# Nanobody variants against a YdhG-like protein

The target is a YdhG-like domain-containing protein from Bacteroidota, and the sequence shown may be one domain of it. The site is a mostly helical surface with an adjoining loop, where many acidic side chains lie alongside basic and nonpolar ones.

Target sequence: MSSKKVDEFLEKLEHPLKEEMMALRDTIMKVHSEITEDVKWGGPSFYYKGDIATFSLRVKDTLTLVFHQAEGLTSGSVLEPASKGKAYAKFKSLDEVEAKSKELQAVIKQWIQLRDKS

Starting nanobody (VHH): EVQLVESGGGVVQPGGSLRLSCAASGFRPEYPTLYWYRQAAGIERELIARIKYRNTTSYVDSVKGRFTISRDNSENTMYLQMNSLRAEDTGLYYCAKRSWNRATGKKENIWGQGTLVTVSS

All structures and effects on binding here are computed rather than measured, with each effect judged from a prediction of the interface. Numbering is sequential along each chain and follows no antibody scheme.

The binder faces the target with its three variable loops, CDR1, CDR2 and CDR3. Each trial edits the best design so far, called the reference, and is compared with it.

## 1. Tyr31 to Trp, Lys97 to Tyr, Lys107 to Asp

Changing Tyr31 to Trp, Lys97 to Tyr and Lys107 to Asp is predicted to impair binding severely. In the reference, Tyr31 of CDR1 rests against the target's Glu19, Met22 and Ala23, while Lys97 and Lys107 of CDR3 form salt bridges with target Glu19 and Glu14, respectively. The variant cannot be placed reliably. Extra bulk and lost charge pairing are both plausible causes, but no single edit can be blamed.

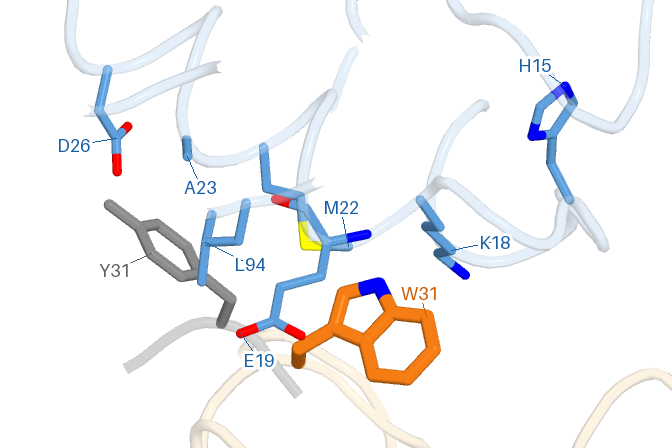
Tyr31 to Trp, with the old side chain gray, the new one orange, and target residues including Glu19, Met22 and Ala23 blue. In every panel, a dashed line is a polar contact in that particular model; the text follows the consensus of the predictions, so the two can differ.

## 2. Tyr53 to Val

Tyr53 to Val, in CDR2, gives a far poorer predicted binder. The tyrosine lies against target Met22, Arg25 and Asp26, hydrogen bonding to Asp26 and the Met22 backbone. With valine, no dependable pose emerges, probably because this short side chain lacks both the ring's reach and its hydroxyl.

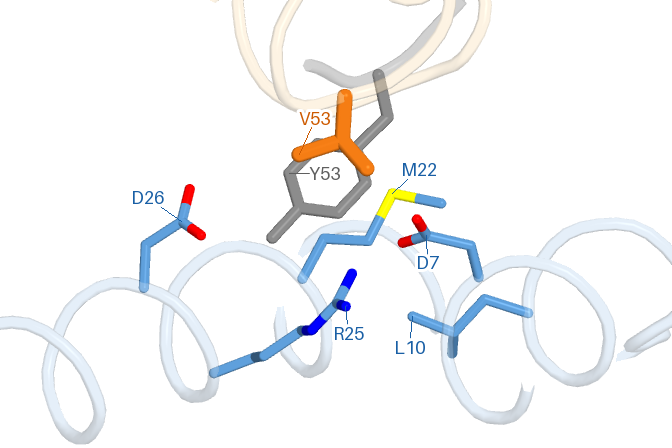
Tyr53 to Val, near target Met22, Arg25 and Asp26.

## 3. Lys52 to Arg

Lys52 to Arg, in CDR2, leaves predicted binding about the same. Either residue forms a salt bridge with target Glu11, suggesting that positive charge matters more than the shape carrying it. The starting design remains the reference.

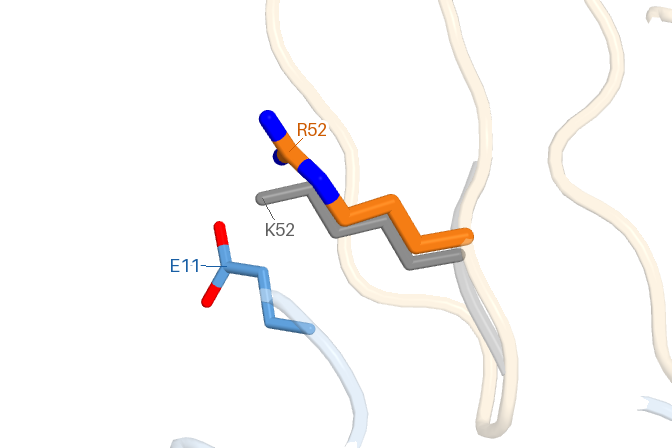
Lys52 to Arg, beside target Glu11.

## 4. Thr56 to Lys

Thr56 to Lys, in CDR2, is predicted to improve binding and is carried forward. Threonine has no consistent target contact, whereas lysine just reaches target Asp7. Binder Arg54 also gains a salt bridge with Asp7, although Tyr53 loses its hydrogen bond to the target's Met22 backbone. Added positive charge may suit this acidic part of the site.

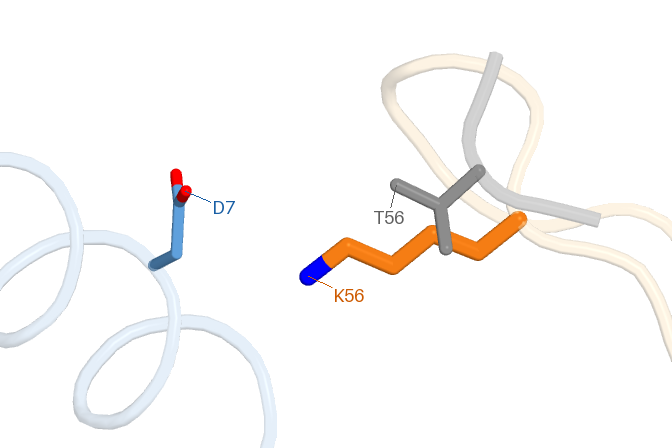
Thr56 to Lys, with target Asp7.

## 5. Lys52 to Asn

With Lys52 to Asn, predicted binding is weaker, so lysine stays. The salt bridge with target Glu11 becomes a hydrogen bond. Target Asp26 also loses its hydrogen bond to binder Tyr53 and its salt bridge with Arg54, while gaining a hydrogen bond to Tyr31. Since arginine is tolerated here, the missing charge is the likely problem.

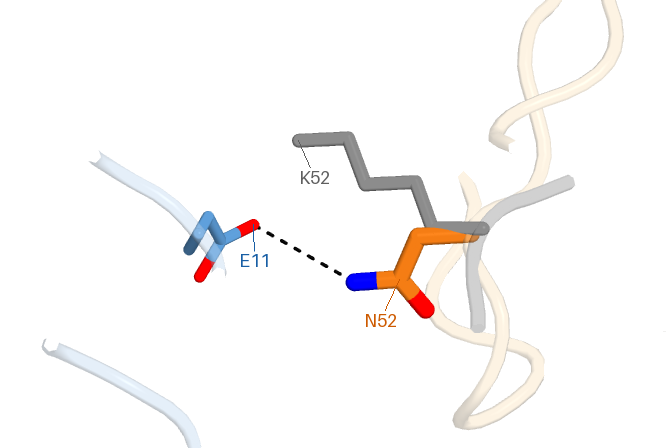
Lys52 to Asn, beside target Glu11.

## 6. Lys107 to Asn

Lys107 to Asn makes little difference to predicted binding and is not kept. Lysine pairs with target Glu14 but sits near the like charge of target Lys18; asparagine instead has a backbone hydrogen bond with Glu14. Meanwhile, binder Lys56 gains a salt bridge with target Asp7, and binder Trp100 settles against Glu14. The gains and losses may cancel.

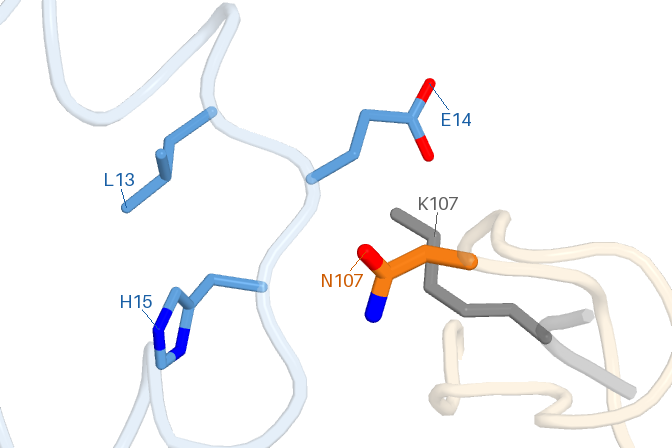
Lys107 to Asn, by target Leu13, Glu14 and His15.

## 7. Tyr53 to His

Predicted binding is much weaker after changing Tyr53 to His. The reference tyrosine contacts target Met22 and hydrogen bonds to Arg25 and Asp26, while the variant's placement is uncertain. Histidine is aromatic too, but smaller and more polar, so a ring alone seems insufficient.

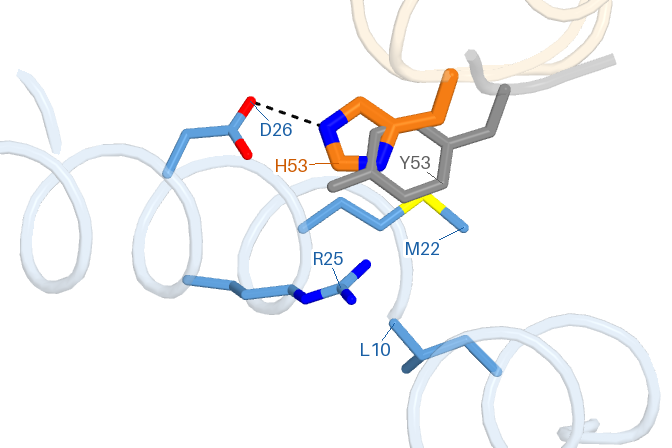
Tyr53 to His, with target Leu10, Met22, Arg25 and Asp26.

## 8. Tyr31 to Arg

Tyr31 to Arg is predicted to impair binding greatly. The tyrosine covers target Glu19, Met22 and Ala23, and its replacement yields no trustworthy pose. Despite the acidic residues nearby, a flexible, charged chain is probably a poor substitute for a ring on this partly nonpolar surface.

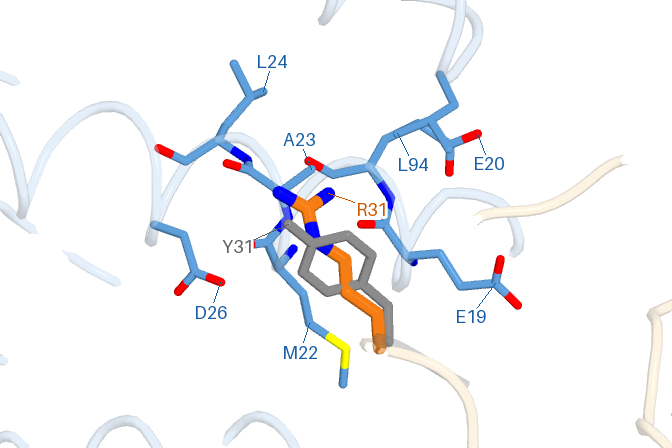
Tyr31 to Arg, with the variant laid onto the earlier design's pose near target Glu19, Met22, Ala23 and Asp26.

## 9. Arg98 to Asp

Arg98 to Asp, in CDR3, produces a better predicted binder, which becomes the reference. Arginine has no persistent target contact, and aspartate only grazes target Glu19. Binder Tyr31 gains a hydrogen bond to target Asp26, while binder Arg54 and Lys107 lose their salt bridges with target Asp7 and Glu14. These contacts do not readily explain the gain.

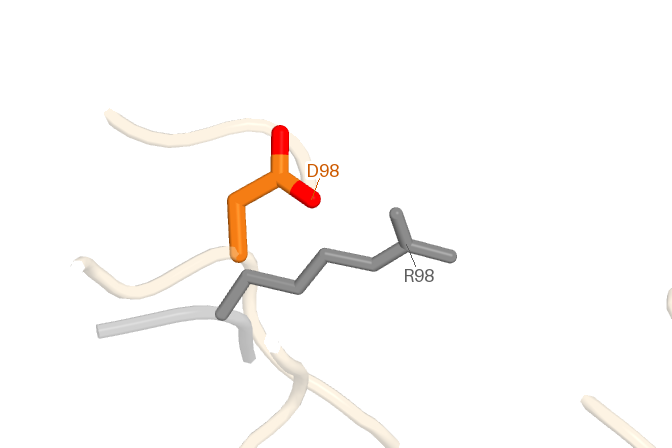
Arg98 to Asp, with no target residue close enough to be drawn.

## 10. Tyr31 to Asn

Changing Tyr31 to Asn makes predicted binding far weaker. The reference tyrosine spans target Glu19, Met22 and Ala23 and hydrogen bonds to Asp26; the variant has no reliable placement. Asparagine can form hydrogen bonds too, but presumably offers too little nonpolar surface.

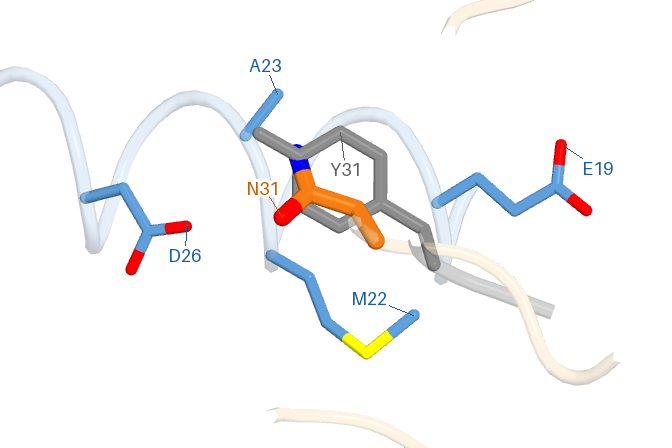
Tyr31 to Asn, with target Glu19, Met22, Ala23 and Asp26.

## 11. Pro32 to Ala, Arg102 to Tyr, Asn109 to Leu

Together, Pro32 to Ala, Arg102 to Tyr and Asn109 to Leu are predicted to improve binding, and all are carried forward. In CDR1, alanine keeps only a trace of proline's contact with target Glu19. In CDR3, Arg102 merely brushes target Pro16, Lys60 and Asp61, whereas tyrosine sits against Pro16. Position 109 has no lasting contact before or after.

Binder Tyr53 also gains packing against target Asp26, as Tyr31 loses its hydrogen bond there. Aromatic rings often pair well with proline, making Tyr102 a plausible contributor, but its effect is not isolated.

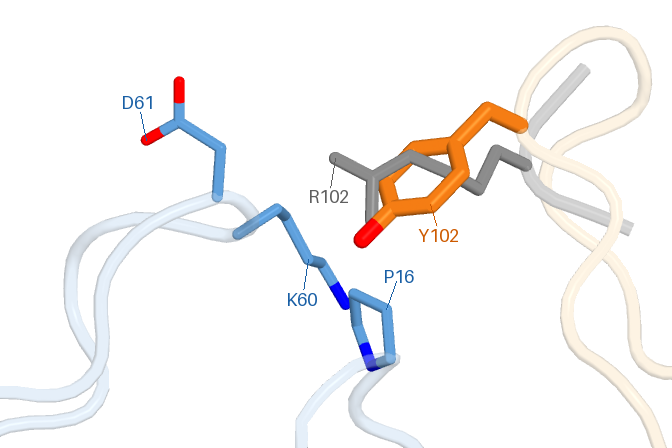
Arg102 to Tyr, with target Pro16, Lys60 and Asp61.

## 12. Asp98 to Arg

Returning Asp98 to Arg leaves predicted binding essentially unchanged, and aspartate stays. Both residues only skim target Glu19, although binder Lys107 regains its salt bridge with target Glu14. Aspartate's advantage in trial 9 is not evident here, so it may depend on the surrounding sequence.

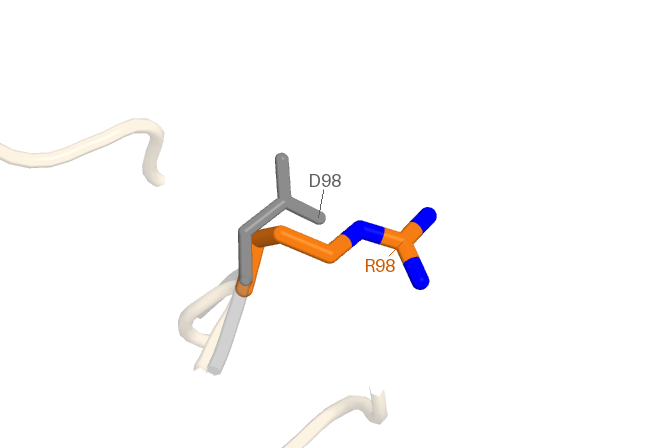
Asp98 to Arg, with no target residue near enough to show.

## 13. Tyr31 to Asn, Tyr53 to Leu, Tyr102 to Lys

Combining Tyr31 to Asn, Tyr53 to Leu and Tyr102 to Lys gives a much poorer predicted binder. The nanobody adopts a different pose. Residue 31 leaves target Glu19, Met22 and Ala23 for Leu17, and residue 53 trades target Met22 and Asp26 for a glancing contact with Glu96. Residue 102 moves from target Pro16 to lie near the like charge of Arg25. Asn31 is already damaging alone, so the cost of the other edits is unclear.

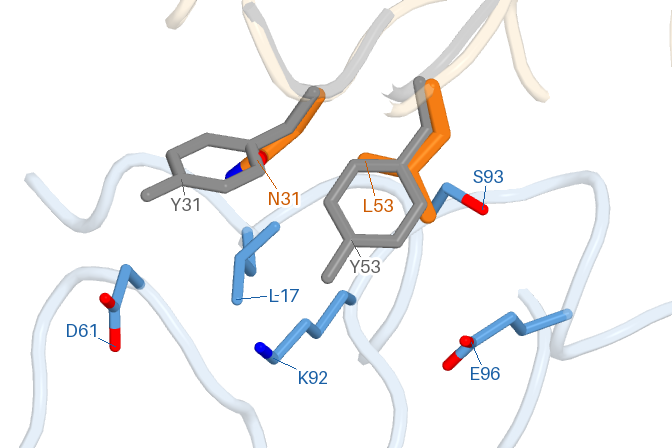
Tyr31 to Asn and Tyr53 to Leu, with the old binder laid onto the new pose near target Leu17, Asp61 and Glu96.

## 14. Asp98 to Tyr

Asp98 to Tyr is predicted to impair binding and is dropped. The faint contact with target Glu19 disappears. Elsewhere, binder Lys56 gains a salt bridge with target Asp7, and binder Lys107 gains packing and a salt bridge with target Glu14. The contacts leave this result unexplained, showing that added salt bridges need not mean stronger predicted binding.

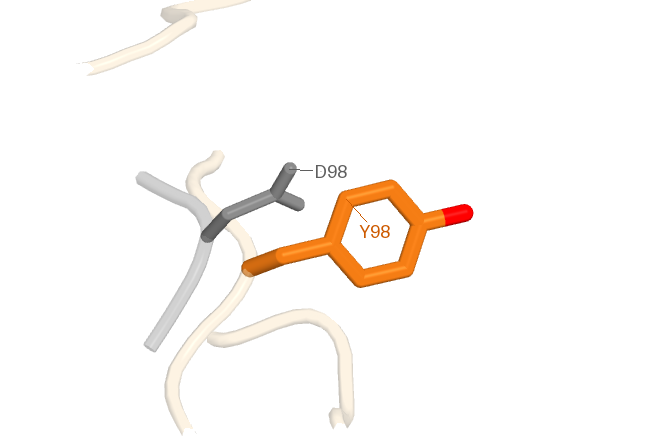
Asp98 to Tyr, with no target residue within drawing range.

## 15. Lys107 to Tyr

Predicted binding is stronger with Lys107 to Tyr, and this variant becomes the reference. The lysine by now has no stable target contact. Tyrosine hydrogen bonds to the backbone of target His15 and leans on Lys18. A neutral ring can lie along that lysine's hydrocarbon stem without charge repulsion, which may explain a gain that the smaller asparagine did not give in an earlier reference.

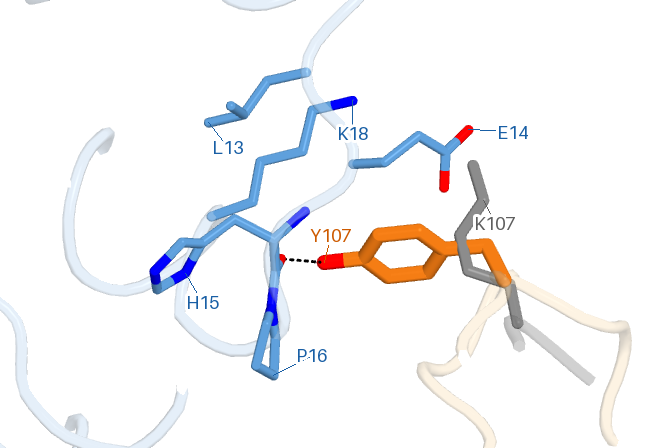
Lys107 to Tyr, near target Glu14, His15, Pro16 and Lys18.

## 16. Tyr31 to Phe

Tyr31 to Phe yields a comparable predicted binder, and the reference keeps tyrosine. Phenylalanine preserves the packing against target Glu19, Met22 and Ala23, though not Leu94. The ring therefore appears to matter more than the hydroxyl.

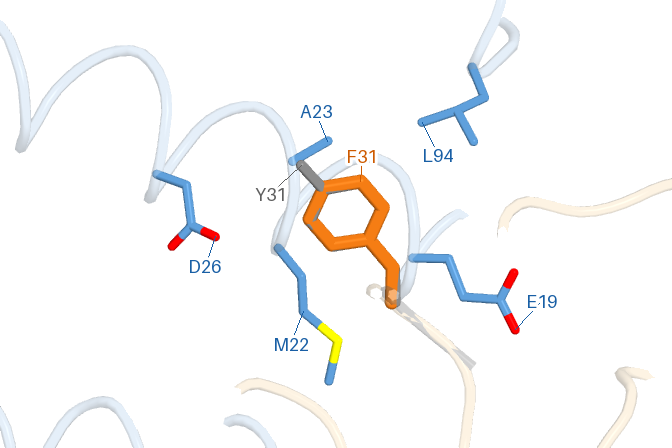
Tyr31 to Phe, with target Glu19, Met22, Ala23, Asp26 and Leu94.

## The best design and what the target favors

The best design is the variant from trial 15, carrying Pro32 to Ala, Thr56 to Lys, Arg98 to Asp, Arg102 to Tyr, Lys107 to Tyr and Asn109 to Leu. It is a far better predicted binder than the start, with a confidently modelled interface.

Final sequence: EVQLVESGGGVVQPGGSLRLSCAASGFRPEYATLYWYRQAAGIERELIARIKYRNKTSYVDSVKGRFTISRDNSENTMYLQMNSLRAEDTGLYYCAKDSWNYATGKYELIWGQGTLVTVSS

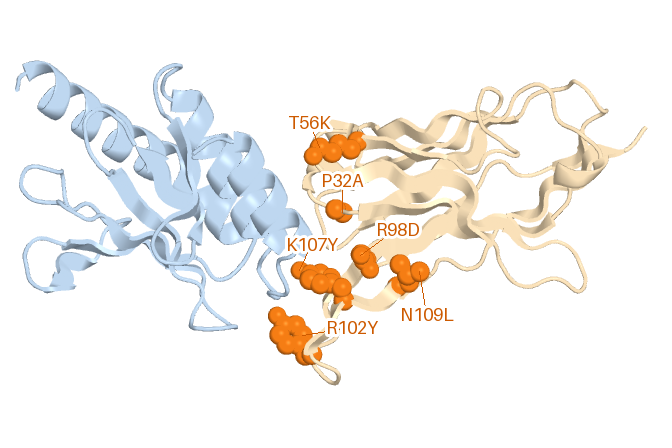
The whole final complex, with the target pale blue, the binder pale orange, and side chains that differ from the start as orange spheres.

The predictions favor aromatic side chains at the heart of the interface. Binder position 31 suits tyrosine or phenylalanine over target Glu19, Met22 and Ala23, while position 53 suits tyrosine, which contacts target Met22 and hydrogen bonds to Asp26. In CDR3, Trp100, Tyr102 and Tyr107 cover the target stretch from Glu14 to Lys18, though only Tyr107 is tested alone.

Around these rings, the predictions favor positive charge facing acidic residues: lysine or arginine at binder position 52 for target Glu11, and lysine at 56 near target Asp7. Binder Arg28, Arg54 and Lys97 pair with target Glu98, Asp26 and Glu19, respectively, but their individual worth is untested. The substitutions predicted to be worth avoiding are arginine or asparagine at binder position 31, valine or histidine at 53, neutral asparagine at 52, and tyrosine at 98.